The target is a single-stranded DNA-binding protein from Selenomonas.

Target sequence: MNIWSGSGRLTKEPEVRYTKAGTCVCRLNIAVDDGYGEKKQTYFLPVTVWDKFGEVCSRSLVKGQKVTIAGKIAQHSYEKDGMKRSAIEIIAREVEFGEKPKGYTGSMDDDGREIPGHIVSDDDIPF

Starting nanobody, numbered sequentially along the chain: QVQLQESGGGLVQAGGSLRLSCAASGQTDSIYLMGWFRQAPGKEREFVALINFYNDRTYYADSVQGRFTISRDNAETTVYLQMNSLKPEDTAVYYCAANAFDPDDWDLDMNYWGQGTQVTVSS

Computed backbone of the complex, before any changes:
Amino acid sequence: MNIWSGSGRLTKEPEVRYTKAGTCVCRLNIAVDDGYGEKKQTYFLPVTVWDKFGEVCSRSLVKGQKVTIAGKIAQHSYEKDGMKRSAIEIIAREVEFGEKPKGYTGSMDDDGREIPGHIVSDDDIPF
Amino acid sequence: QVQLQESGGGLVQAGGSLRLSCAASGQTDSIYLMGWFRQAPGKEREFVALINFYNDRTYYADSVQGRFTISRDNAETTVYLQMNSLKPEDTAVYYCAANAFDPDDWDLDMNYWGQGTQVTVSS
């Protein structure tokens, strides 16, 4: 069983790239708080969102926006400067769009789909 | 470092089948995307098929959809391309390619390439 879920806020705008197949890959960098008061810890986690699911996230989410994510953890080993290192990323299955940051004018006056509580899922990813 | 080794190419008559294999070695736990590209003489290299290692989703060029199937071996970092109903226009050098994780260079250009294997489909 490989399950991660959590809520956080985007630390920057969604980043988007496309594979040679034309498939979207969206990176969400989120800050996740654990605890409160003087014992609060903040974790900065990279979240990867694939395919059409990633396209929706990239055009709908903005810096500072709250999200709730369900997915799994992937860990990678790599070398840098002759040293073996590892890094993790969250592979999202479901992203719930939360409230936009204060001062956001709600540029949803166009025909966008940026409504609070909108849930996007990737029904093709098994758990 | 990741190294890719293709096999399975050859000569086949139109309507026939071939199965290509690509074995990866080295730091293979960093691979998240693998697949196949091809290049016919005088043409640009073109996408054929990809498989996403995170979710096993597969992607195909329109020209091969329904005829080619990409798959992988869960026990080893090996991908396969089953090519059915082959046509003369499928004649090309087929290259295995992979993306491997790099935290300092997040782009989706294929990082690693095999040497290529020739597929020739005769009329």
């Amino acid at each position: 069983m490989n399950i991660w879920s959590g809520s956080g806020r985007l630390t920057k705008e969604p980043e988007v790239r496309y594979t040679k197949a034309g498939t979207c890959v969206c990176r969400l960098n989120i800050a996740v708080d654990d605890g409160y008061g003087e014992k609060k810890q903040t974790y900065f986690l990279p979240v990867t969102v694939w395919d059409k699911f990633g396209e929706v996230c990239s055009r709908s989410l903005v810096k500072g926006q709250k999200v709730t994510i369900a997915g799994k953890i992937a860990q990678h080993s790599y070398e840098k400067d002759g040293m073996k290192r590892s890094a993790i990323e969250i592979i999202a299955r479901e992203v719930e769009f939360g409230e936009k940051p204060k001062g956001y004018t709600g540029s949803m006056d166009d025909d966008g789909r940026e409504i609070p509580g909108h849930i996007v899922s990737d029904d093709d990813i098994p758990f | 470092q990741v190294q890719l080794q293709e096999s399975g190419g050859g000569l086949v008559q139109a309507g026939g089948s071939l199965r290509l294999s690509c074995a990866a070695s080295g730091q293979t736990d960093s691979i998240y995307l693998m697949g196949w590209f091809r290049q016919a003489p005088g043409k640009e290299r073109e996408f054929v098929a990809l498989i996403n290692f995170y979710n096993d989703r597969t992607y195909y060029a329109d020209s091969v959809q329904g005829r080619f199937t990409i798959s992988r071996d869960n026990a080893e970092t090996t991908v396969y391309l089953q090519m059915n109903s082959l046509k003369p226009e499928d004649t090309a050098v087929y290259y295995c390619a992979a993306n491997a994780f790099d935290p300092d260079d997040w782009d989706l250009d294929m990082n690693y390439w095999g040497q290529g294997t020739q597929v020739t489909v005769s009329s």

All structures and binding effects described here are computed by a prediction model, not measured in the laboratory.

## Step 1: M110F

Binder residue M110, in CDR3, has no steady contact with the target. What happens when M110F replaces its flexible side chain with an aromatic ring?

Prediction: The mutation is predicted to impair binding, and the starting design remains the current lead. The variant cannot be placed on the target with confidence. Since methionine has no regular contact to lose, the contacts do not explain the result.

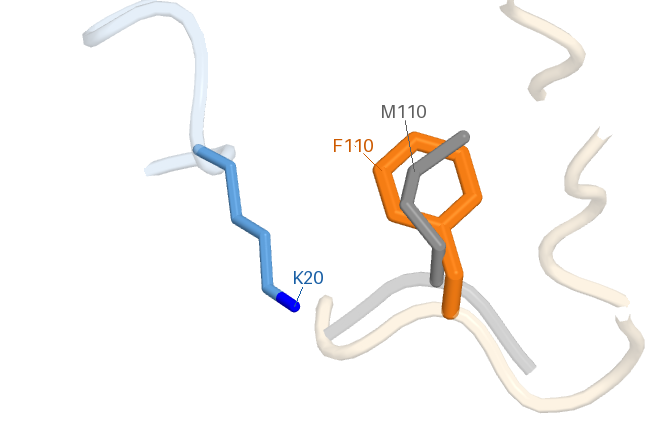
M110F near target K20, with the old side chain in gray, the new one in orange and target residues in blue. Only one of the repeated predictions is pictured each time, with dashes for its possible hydrogen bonds; the text counts only contacts that most of the models share.

## Step 2: F101V

In CDR3, F101 rests against target H76 and A87, both on strands. How does F101V, which keeps the position hydrophobic but makes it smaller, affect binding?

Prediction: Predicted affinity falls sharply, and the mutation is dropped. No reliable binding pose emerges. A broad phenyl ring can cover both a histidine and a small alanine, whereas valine probably lacks the reach, so hydrophobicity alone seems insufficient here.

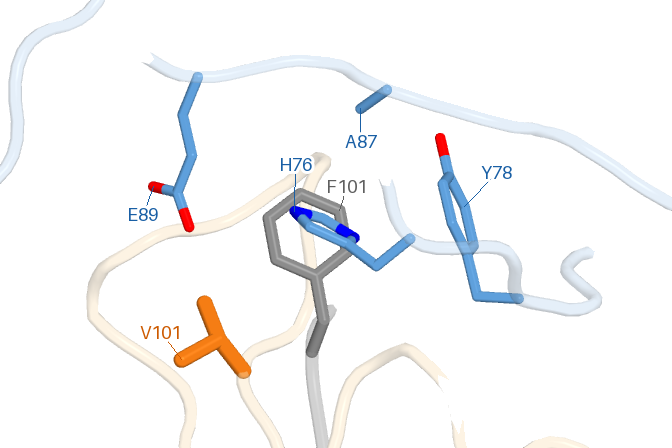
F101V with target H76, Y78, A87 and E89.

## Step 3: Y59L

The CDR2 residue Y59 lies against target T23 and D51 and forms a hydrogen bond with D51. What follows from the aliphatic substitution Y59L?

Prediction: The change is computed to be unfavorable and is not kept. The position of the binder becomes uncertain. Leucine has no hydroxyl to offer the aspartate and is shorter than tyrosine, so it likely gives up both the hydrogen bond and some packing.

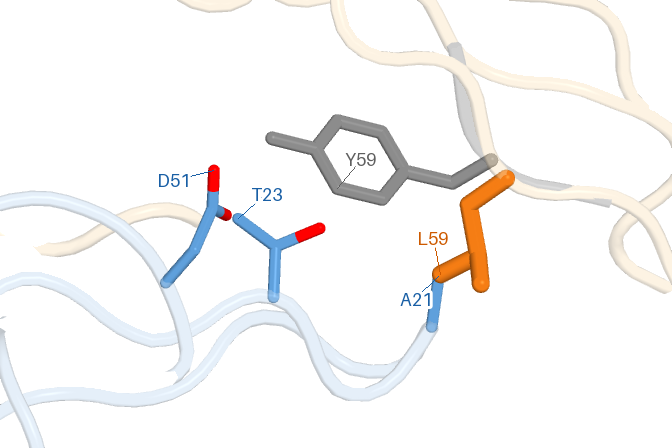
Y59L with target A21, T23 and D51.

## Step 4: R57K

Also in CDR2, R57 touches target D51 and forms salt bridges with it and with D122 in the target's acidic tail. R57K preserves the positive charge. What is the effect?

Prediction: R57K is predicted to be deleterious, so arginine stays. The model finds no dependable arrangement for the complex. Arginine's flat guanidinium group reaches farther and donates hydrogen bonds in more directions than lysine's amine, which may matter among these carboxylates.

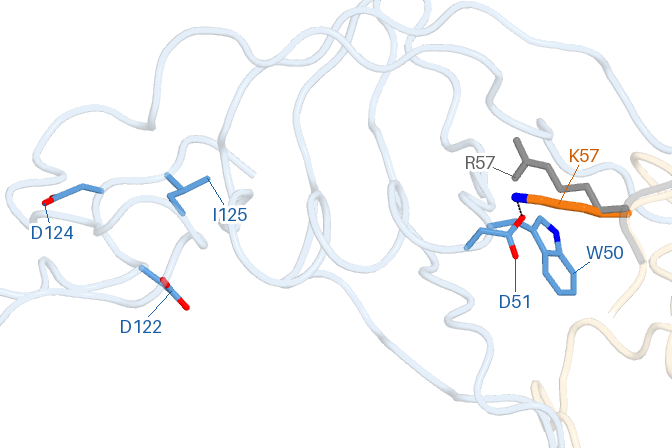
R57K with target W50, D51, D122, D124 and I125.

## Step 5: L50I

Binder L50, in CDR2, contacts A21 in a target loop. How does the design respond to its isomer, L50I?

Prediction: Predicted affinity falls, and the current lead is unchanged. The variant has no trustworthy pose to inspect. Isoleucine branches closer to the backbone and might fit less well among its neighbors, but a modest contact with an alanine does not establish the cause.

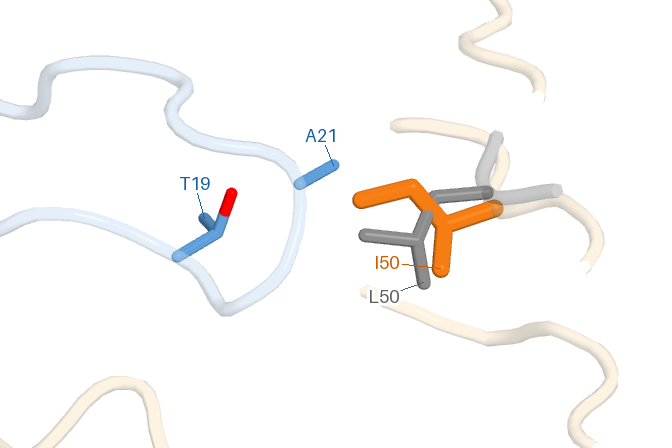
L50I with target T19 and A21.

## Step 6: L33T

In CDR1, L33 sits against target T19 and W50. What does the smaller, more polar side chain of L33T do?

Prediction: Binding is predicted to weaken, and the mutation is set aside. The complex is not modelled with confidence. Leucine's size and nonpolar shape plausibly suit the space beside the tryptophan, which threonine would fill less completely.

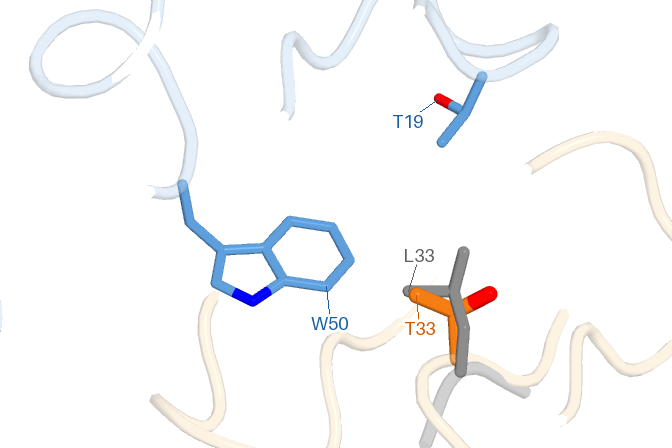
L33T with target T19 and W50.

## Step 7: L33Y and Y54K

L33 touches target T19 and W50. Y54, in CDR2, nestles among target W50, A74, H76 and I91, with hydrogen bonds to H76 and E89 and one through its backbone to K72. How do L33Y and Y54K fare together?

Prediction: The pair is computed to be unfavorable, and the starting design remains the current lead. No convincing pose is found. Lysine would put a charge into a largely nonpolar patch, and tyrosine may be too bulky at position 33. Neither mutation is tested alone, so either or both could be responsible.

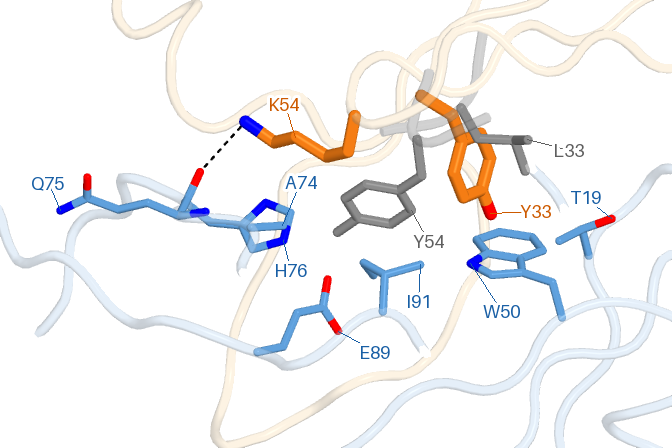
L33Y and Y54K with target T19, W50, A74, Q75, H76, E89 and I91.

## Step 8: L108N

The CDR3 residue L108 lies across target R17, Y18, T19 and V25. What happens when L108N puts a polar amide there?

Prediction: Predicted affinity rises, and the variant becomes the current lead. N108 only grazes target R17, but other binder residues engage: Y32 forms a hydrogen bond with R17, D107 leans against R17, and D109 bonds to the backbone of target K20. Binder L50 loses its contact with A21. The benefit therefore seems indirect, perhaps because removing leucine lets the binder settle differently on the strand.

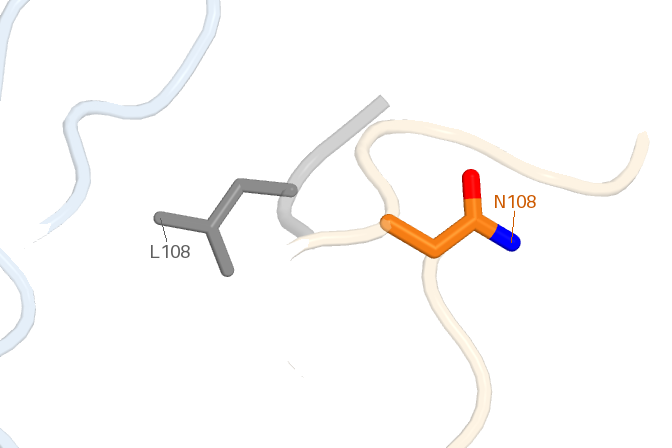
L108N, with the old binder laid onto the new pose and no target residue close enough to be drawn.

## Step 9: P103G

In CDR3, P103 presses against the ring of target Y78. What is the effect of P103G on the current lead?

Prediction: The mutation is predicted to impair binding severely and is discarded. The binder can no longer be positioned reliably. Proline both offers a nonpolar surface to the tyrosine and restricts the loop's backbone. Glycine does neither, so it probably costs packing and loop rigidity at once.

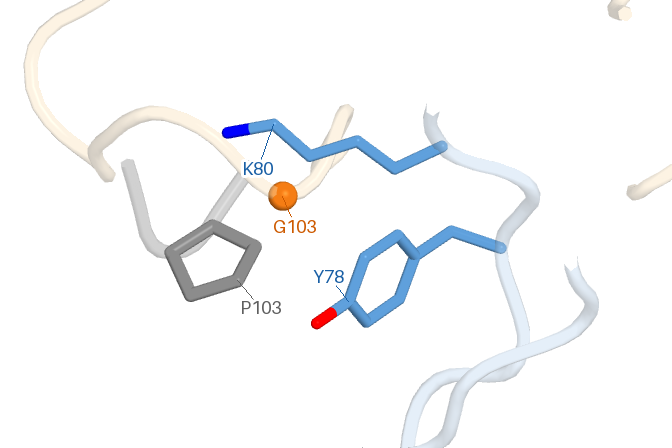
P103G with target Y78 and K80, the variant laid onto the earlier design's pose.

## Step 10: W106F and N108A

In the current lead, CDR3 residue W106 covers target E15, V16, R17, V25 and R27, and its backbone forms a hydrogen bond with R17. N108 just brushes R17. What results from shrinking both with W106F and N108A?

Prediction: The combination is predicted to be beneficial and becomes the current lead. F106 keeps the backbone bond and much the same site, touching target C26 in place of V16, while A108 fits against R17 and T19. Binder Y32 and D107 lose their contacts with R17, and D29 loses a hydrogen bond to target S77. The smaller pair may sit more snugly on the strands, though neither mutation can be credited separately.

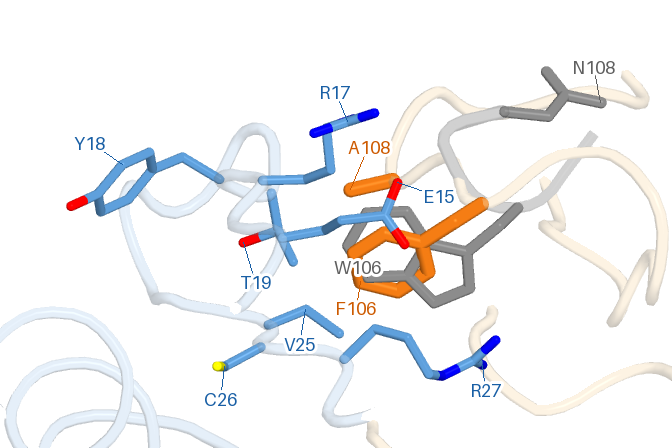
W106F and N108A with target E15, R17, Y18, T19, V25, C26 and R27.

## Step 11: M110F

Binder M110 still makes no consistent target contact, but nearby positions 106 and 108 have changed. How does M110F fare in this setting?

Prediction: Once again the computed effect is unfavorable, and methionine stays. This time there is a pose, in which F110 meets target K20. Binder D29 regains its bond to S77 and L33 touches W50, but Q27 loses packing with target E79, and Y59 with A21 and D51. The rigid ring may shift the binder at a cost that its new contact does not repay.

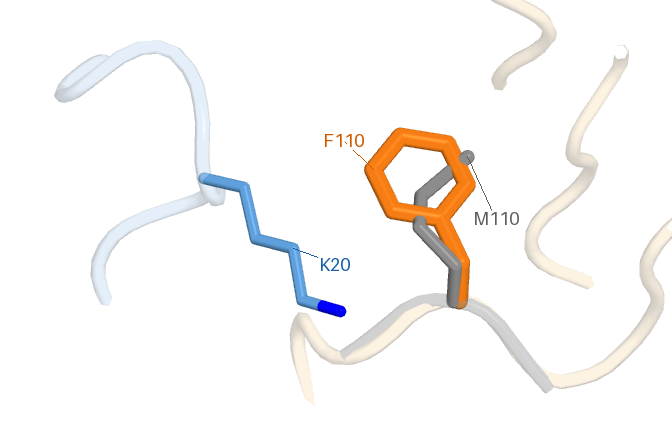
M110F with target K20.

## Step 12: F106M

Binder F106 spreads over target E15, R17, V25, C26 and R27, with a backbone hydrogen bond to R17. What does F106M, hydrophobic but not aromatic, do here?

Prediction: A large drop in predicted affinity follows, and phenylalanine is retained. M106 makes only glancing contact with R17 and R27, and the backbone bond disappears. Binder A108 leaves T19 and Q27 loses its bond to E79, although D29, Y32 and L33 gain contacts. Tryptophan and phenylalanine both cover this site, which suggests that it favors a flat ring beside the arginines and over V25.

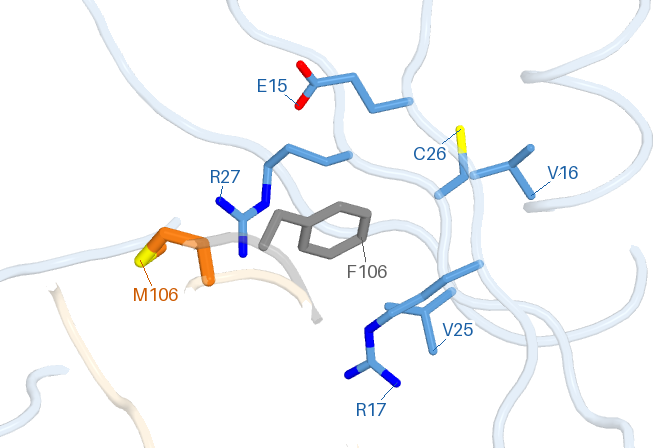
F106M with target E15, V16, R17, V25, C26 and R27.

## Step 13: N99L

N99, near the start of CDR3, does not regularly touch the target. What comes of making it nonpolar with N99L?

Prediction: The mutation is predicted to improve binding and joins the current lead. L99 touches target W50 only lightly. In CDR1, Q27 moves from target E79 to S77, while D29 settles against H76 and bonds to the backbone of S77. Binder N52 loses contact with W50. Leucine may help by adjusting how the binder's loops sit, since its own contact seems too slight to explain the gain.

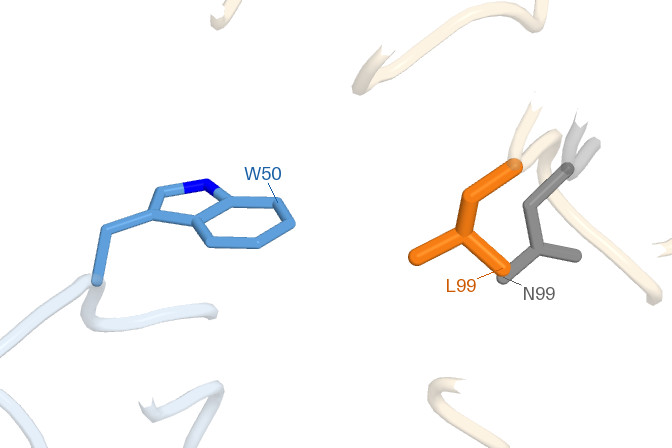
N99L with target W50.

## Step 14: N55T

In CDR2, N55 forms a hydrogen bond with target D51. How does the shorter, branched side chain of N55T affect binding?

Prediction: The substitution is computed to be favorable, giving a new current lead. T55 lies against target W50, and binder N52 regains its contact with that ring, while R57 loses its salt bridge to D122. Threonine's methyl group suits an aromatic surface. Fuller coverage of W50 probably outweighs the lost bond to D51, which binder R57 and Y59 still engage.

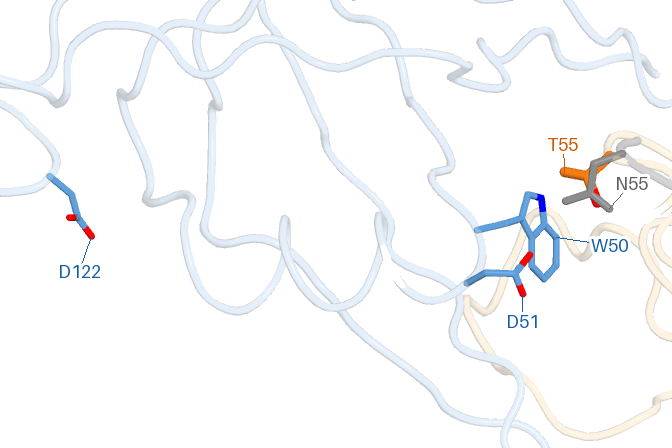
N55T with target W50, D51 and D122.

## Step 15: A108Q

Binder A108 now tucks against target R17, Y18 and T19. What is the effect of a longer, polar side chain, A108Q?

Prediction: Predicted affinity falls steeply, so alanine stays. Q108 retains only a faint contact with R17. Binder M110 loses a contact with T19, and Q1 loses its hydrogen bond to the backbone of target E79. Polarity alone is an unlikely cause, because asparagine ranks above leucine in step 8. More plausibly, glutamine is too long to let the loop lie close to the strand.

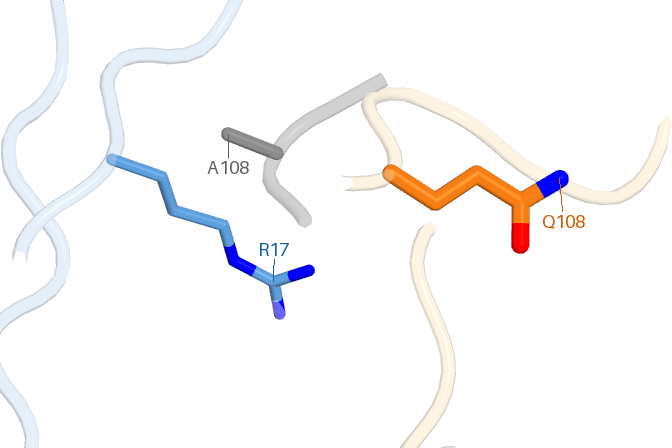
A108Q with target R17, the old binder laid onto the new pose.

## The resulting design

The best design overall comes from step 14 and carries N55T, N99L, W106F and L108A, the last by way of asparagine. It is predicted to bind far better than the starting nanobody, with a confidently modelled interface.

Final sequence: QVQLQESGGGLVQAGGSLRLSCAASGQTDSIYLMGWFRQAPGKEREFVALINFYTDRTYYADSVQGRFTISRDNAETTVYLQMNSLKPEDTAVYYCAALAFDPDDFDADMNYWGQGTQVTVSS

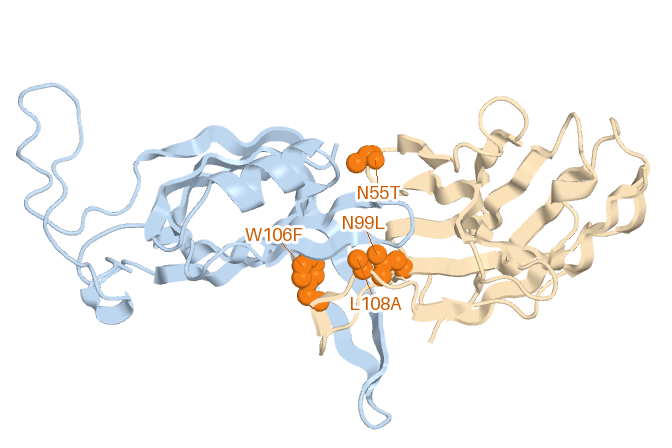
The whole final complex, with the target in pale blue, the binder in pale orange and side chains that differ from the start as orange spheres.

## What this target wants from a binder

The predictions favor a CDR3 that covers two patches on the target's strands. At the patch around target R17, V25 and R27, binder position 106 needs an aromatic ring, and a small residue at 108 fits against R17 to T19. At the patch around target H76, Y78 and A87, the preferred residues are a large ring at 101 and proline at 103, with binder D104 forming a salt bridge to target K80.

Target W50 is the other focus, surrounded by binder Y32, L33, N52 and T55, with L99 at the edge and Y54 covering nearby A74, H76 and I91. The predictions favor leucine at 33 and 99 and threonine at 55. Next to it, target D51 is best served by arginine at 57 and tyrosine at 59.

The changes to avoid, on these predictions, are removing the ring at 101, 106 or 59, glycine at 103, glutamine at 108, threonine at 33 and phenylalanine at 110. Even the conservative swaps R57K and L50I lower predicted affinity, so side-chain shape appears to matter as well as charge and hydrophobicity.